Designing a minibinder for an Fe-S cluster protector protein

A surface that mixes oily side chains with charges and exposed backbone poses a chemical problem: a binder must cover the nonpolar parts while compensating any polar group it takes away from water. The target here, the Fe-S cluster protector protein from Nitrososphaerota, presents such a surface across its helices and loops. All structures and outcomes below are model predictions, untested by experiment.

Target sequence: MIDCIKCKMSKESIEIMNFKGDLGVEIKESVCNECFLEWENDMQMKVMNEYRLDLSNKEHREFLIKKMREFFTLIETEL

Starting binder, 67 residues: QSPFDLTLEELRKARSPNAIGKAAIRLLLMESPEEVEREIRRKVGSPRALRIFRRVARDPTAYHFHQ

At the start, binder helix 2 lays I25 and L28 against target L55, and L29 against target F19, L64 and I65. Binder R26 and E31 form salt bridges with target E40 and K20, respectively. Each variant makes its swaps in the template, meaning the best design so far, and is judged against it.

Problem. What happens with R26L in binder helix 2 and P60V in the loop after helix 4?

Solution. The pair is predicted to be strongly deleterious, and the template stays. Originally, binder R26 meets target N18 and E40, while binder P60 rests on target M48 and L55. The variant cannot be placed reliably on the target. Losing a salt bridge or loosening the loop could each be responsible.

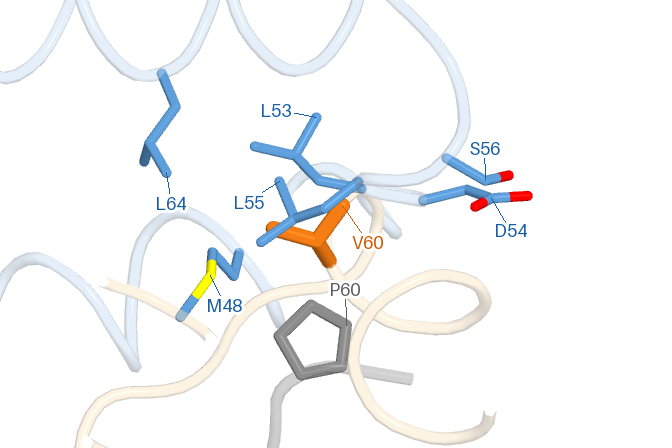
P60V, laid onto the earlier pose near target M48, L53 and L55, with the old side chain gray, the new one orange and target residues blue. The close-ups each come from a single predicted structure, whose polar contacts are dashed; the text follows the consensus of the predictions, so the two can differ.

Problem. How does the binder fare with A23L in helix 2 and A49K in helix 4?

Solution. This is a predicted gain, and both swaps enter the template. Neither position holds a steady target contact before or after, although binder P60 now also reaches target L53. An indirect adjustment of the fit is possible, but neither swap can be credited alone.

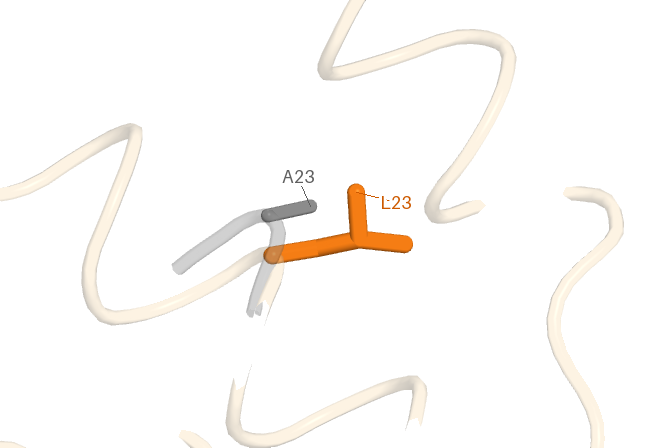
A23L, with no target residue near enough to be drawn.

Problem. What does P33Y, in binder helix 3, do?

Solution. It is expected to reduce affinity and is set aside. Proline lies against target S56 and R61, whereas tyrosine keeps only S56. Binder A57 also loses its backbone hydrogen bond to target S56, and binder P60 leaves target L53. The larger ring may shift the binder along this target loop.

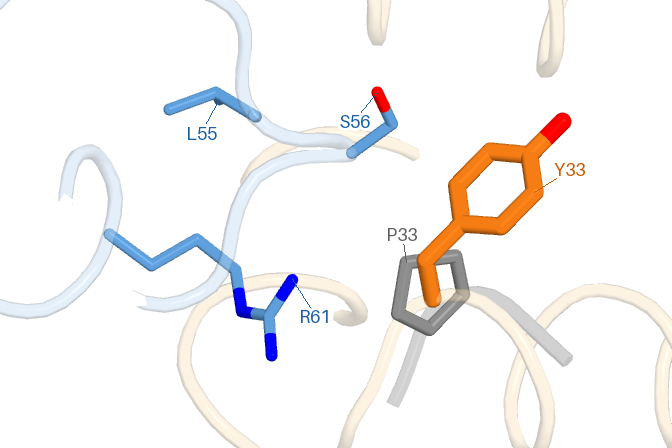
P33Y beside target L55, S56 and R61.

Problem. What follows from A57K in binder helix 4?

Solution. The swap is predicted to be beneficial and is carried forward. The alanine backbone hydrogen-bonds to the backbones of target L55 and S56. Lysine keeps the L55 bond and leans against S56 instead. Elsewhere, binder L29 gains target R61 while binder P33 loses target S56. No salt bridge appears, so the benefit may come from the longer side chain's packing.

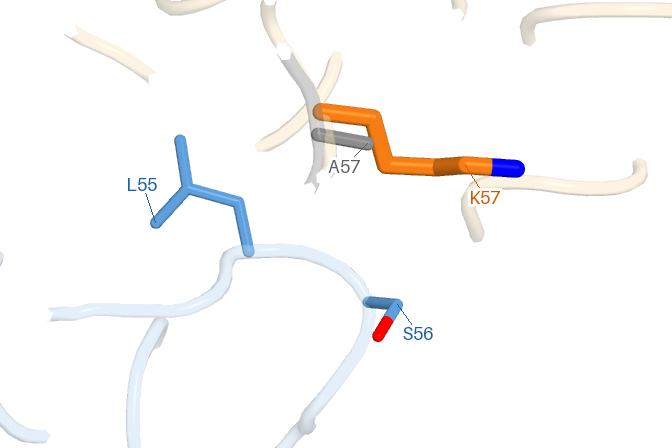
A57K beside target L55 and S56.

Problem. Two binder side chains each lose a carbon, through I25V in helix 2 and E31D in the following loop. What is the effect?

Solution. The result is a predicted loss, leaving the template unchanged. Valine retains isoleucine's contacts with target M48 and L55, but aspartate drops glutamate's salt bridge to target K20. Insufficient reach by the shorter acid is a plausible cause, though a cost from the smaller valine cannot be excluded.

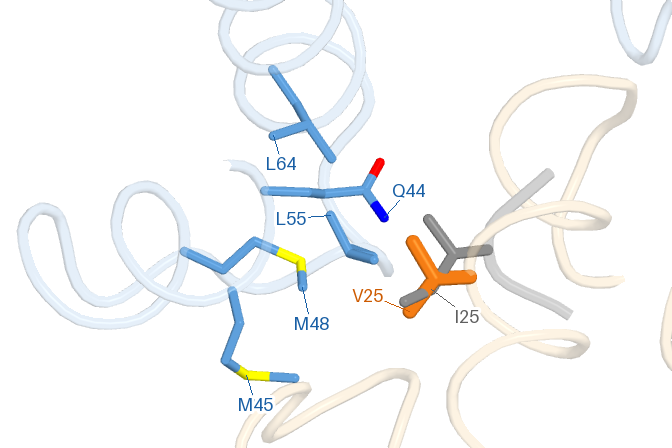
I25V among target M45, M48 and L55.

Problem. How does R26D, a charge reversal in binder helix 2, compare with the template?

Solution. It is expected to reduce affinity sharply and is discarded. Arginine touches target N18 and pairs with target E40, whereas aspartate puts a negative charge near that same glutamate. Attraction presumably becomes repulsion. Binder P3 also loses target M17, and binder L29 loses target R61.

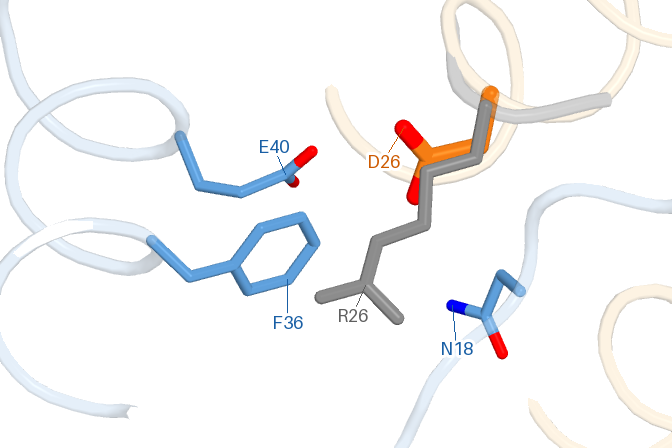
R26D near target N18, F36 and E40.

Problem. What comes of combining P3K in binder helix 1 with I25A in helix 2?

Solution. A large predicted loss follows, and neither swap is kept. In the template, binder P3 nestles against target M17, F19 and K20, and binder I25 covers target M48 and L55. The variant has no dependable bound arrangement. Both swaps could remove useful nonpolar packing, but their effects cannot be separated.

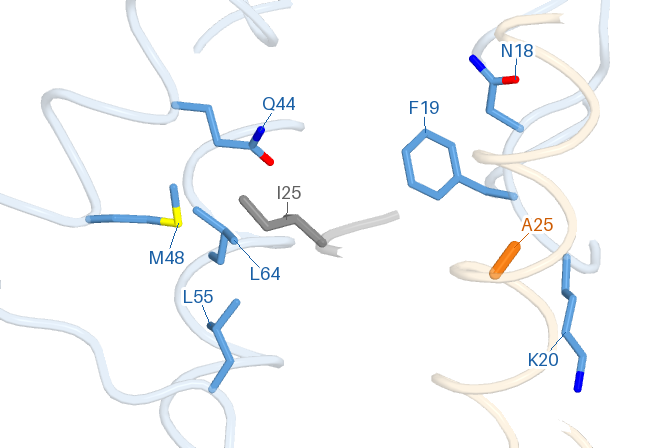
I25A, laid onto the earlier pose, with target F19, M48, L55 and L64.

Problem. What is the outcome of R26H in binder helix 2?

Solution. Histidine is predicted to be deleterious, so arginine stays. The ring touches target N18 and F19, and a hydrogen bond to target E40 replaces the salt bridge. Binder T61 and H64 gain hydrogen bonds to target N49 and N41, respectively, while binder P3 and K22 lose contacts. A shorter, mostly uncharged side chain seems a poorer partner for the target's acid.

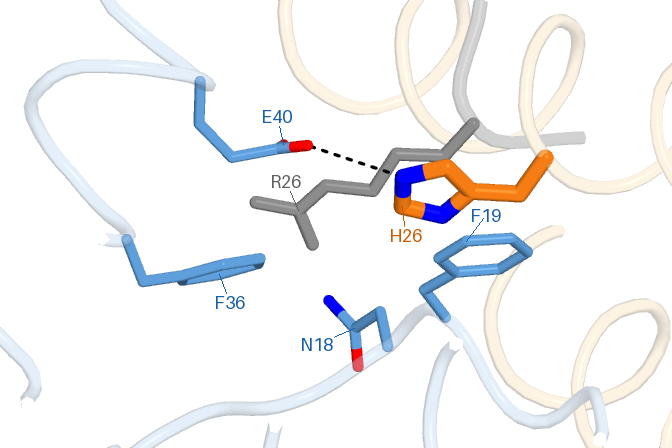
R26H with target N18, F19, F36 and E40.

Problem. How does E10L, in binder helix 1, affect the design?

Solution. It is expected to enhance affinity and joins the template. Both glutamate and leucine only graze target I16, while binder R26 gains contact with target F19. Leucine may suit a nonpolar neighbor better or stabilize its own helix, but the direct contacts do not explain the gain.

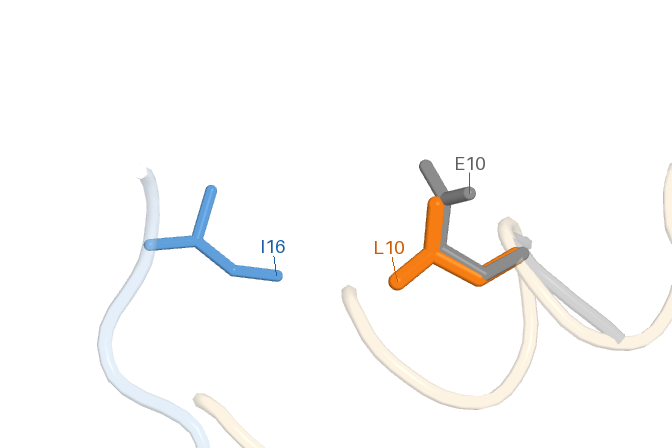
E10L near target I16.

Problem. What happens when E31Q puts an amide in the binder loop after helix 2?

Solution. The predicted loss is large, and glutamate is retained. Glutamine merely brushes target K20, where glutamate makes a salt bridge, and binder R26 loses target F19. Since the two side chains are similar in size, charge probably matters here. The earlier variant containing E31D suggests that length may matter too.

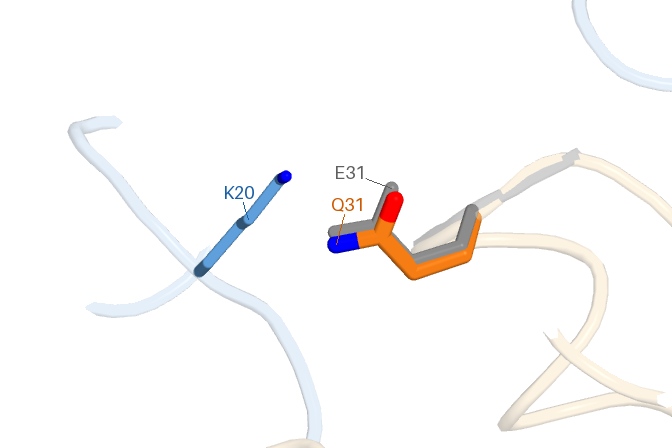
E31Q beside target K20.

Problem. What does K57A, restoring alanine in binder helix 4, do to the current template?

Solution. The reversal is predicted to be deleterious, so lysine remains. Alanine keeps the backbone hydrogen bond to target L55 and recovers the one to target S56, but gives up lysine's packing there. Recovering a hydrogen bond apparently does not offset what the longer side chain provides.

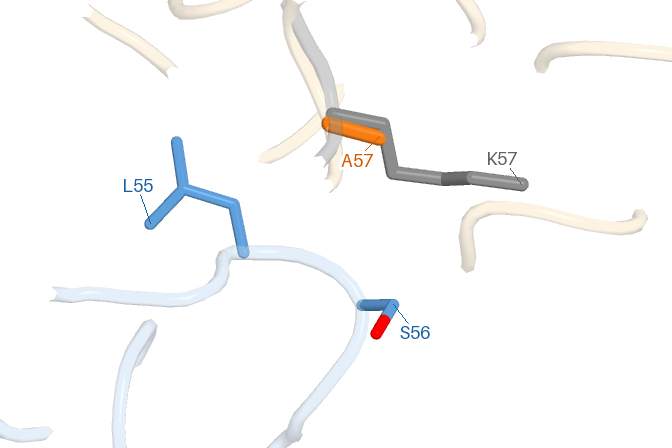
K57A beside target L55 and S56.

Problem. How do F4Y and L10F, both in binder helix 1, perform together?

Solution. They are expected to reduce affinity greatly and are dropped. The glancing contacts of binder F4 with target K20 and binder L10 with target I16 fade. Some packing appears elsewhere, but binder P3 loses target F19, and binder R26 loses a hydrogen bond to target N18. Added bulk at either position may displace helix 1.

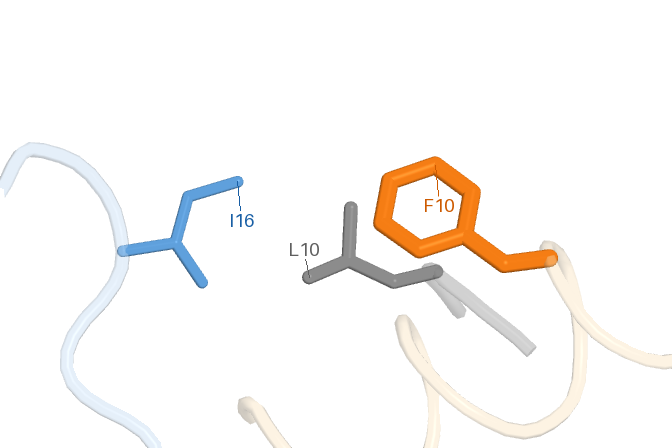
L10F near target I16.

Problem. What results from L10K in binder helix 1 together with K57A in helix 4?

Solution. This variant is predicted to be strongly deleterious, and the template stands. Like leucine, binder K10 only skims target I16, and binder A57 again trades packing for a backbone bond to target S56. Binder R26, L29 and T61 lose target F19, R61 and M48, respectively. Because K57A alone costs less, L10K probably adds to the damage, perhaps indirectly.

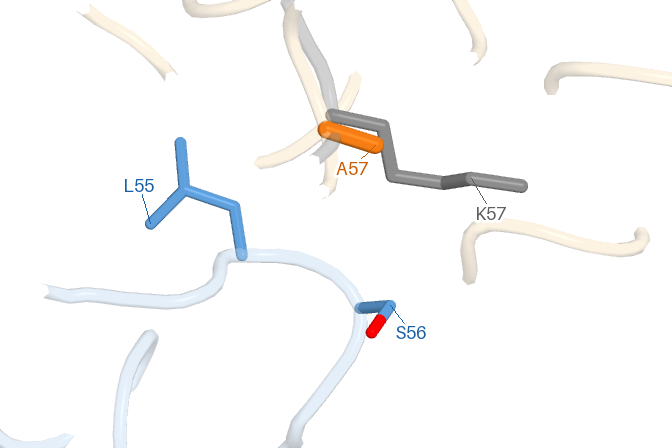
K57A in the paired variant, with target L55 and S56.

Problem. How does the binder respond to R26Y in helix 2?

Solution. A large predicted loss keeps arginine in place. Tyrosine still meets target N18 and F19, but loses the hydrogen bond to N18 and replaces the salt bridge to target E40 with a hydrogen bond. Contacts along binder helix 1 also rearrange. Every replacement tried here lacks arginine's dependable positive charge, which may be their shared weakness.

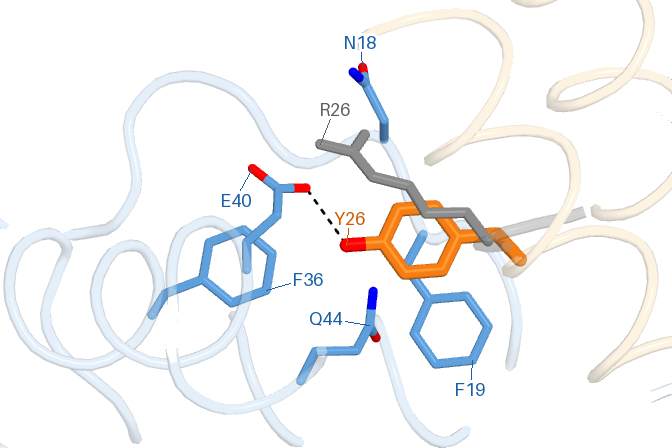
R26Y among target N18, F19, E40 and Q44.

Problem. What is the effect of P3S in binder helix 1?

Solution. Serine is predicted to be strongly deleterious and is not adopted. Proline spans target M17, F19 and K20, while serine reaches only F19. Binder R26 also loses its hydrogen bond to target N18 and its contact with target F19. The rigid, nonpolar ring may seat this end of the binder and so support neighboring interactions.

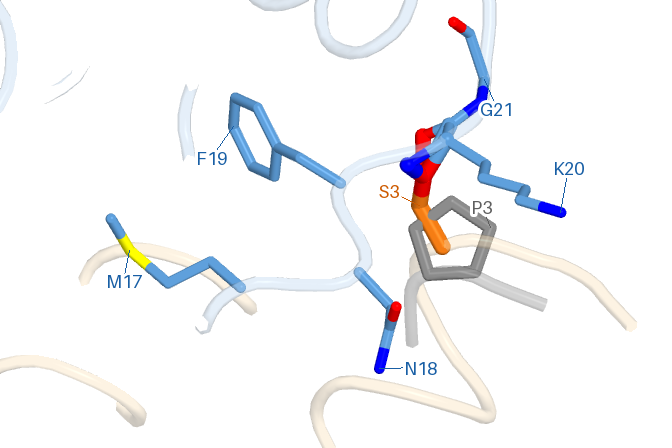
P3S beside target M17, F19 and K20.

Problem. What happens with F4M in binder helix 1 and S32L in the loop after helix 2?

Solution. Together they bring a large predicted loss, and neither is kept. Binder F4 and S32 make only faint contact with target K20 and R61, respectively, yet the variant yields no trustworthy pose. Those contacts do not explain the result, and either swap might disturb the binder's own shape.

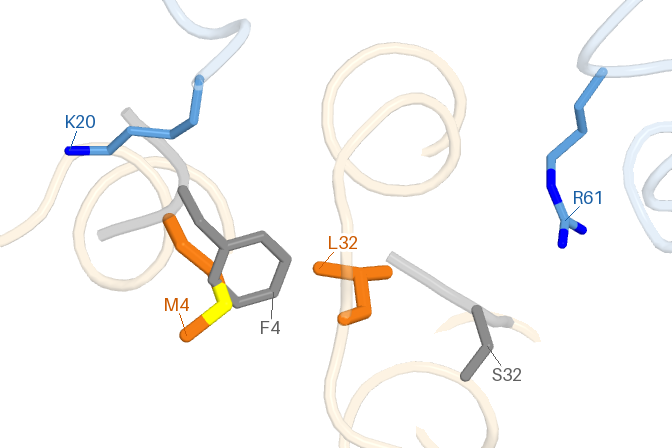
F4M and S32L with target K20 and R61.

The best design overall carries E10L, A23L, A49K and A57K. It represents a large predicted gain over the start, and its interface is modelled with confidence.

Final binder: QSPFDLTLELLRKARSPNAIGKLAIRLLLMESPEEVEREIRRKVGSPRKLRIFRRVKRDPTAYHFHQ

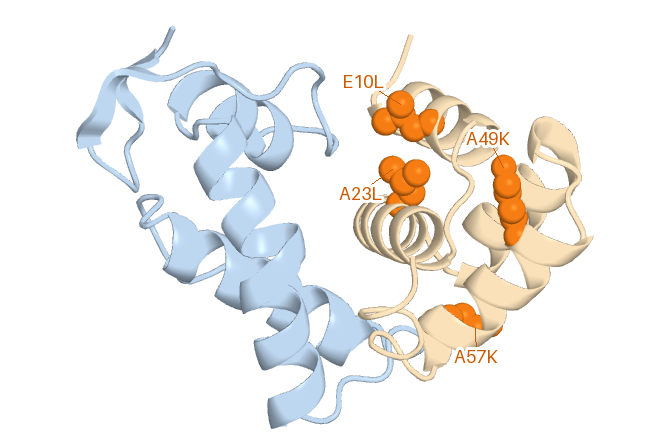
The final complex, with the target pale blue, the binder pale orange and the side chains changed by E10L, A23L, A49K and A57K as orange spheres.

For this target, the predictions favor a nonpolar core flanked by matched charges. Binder I25, L28, L29 and P60 together cover target F19, M48, L53, L55, L64 and I65, although no variant isolates their individual contributions. Binder M30 adds packing at target N18 to K20, and binder T61 and H64 at target M45. The clearest charge preferences are arginine at binder position 26, facing target E40, and glutamate at binder position 31, facing target K20.

Around that core, the predictions favor compact prolines at binder positions 3 and 33, leucine at 10, and lysine at 57 with its backbone bonded to target L55. Binder L23 and K49 are supported only as a pair. The predictions argue against neutralizing either salt bridge or placing an acid opposite target E40, and they suggest caution with swaps at binder positions 4, 10 and 32, where a light touch on the target does not guarantee freedom to change.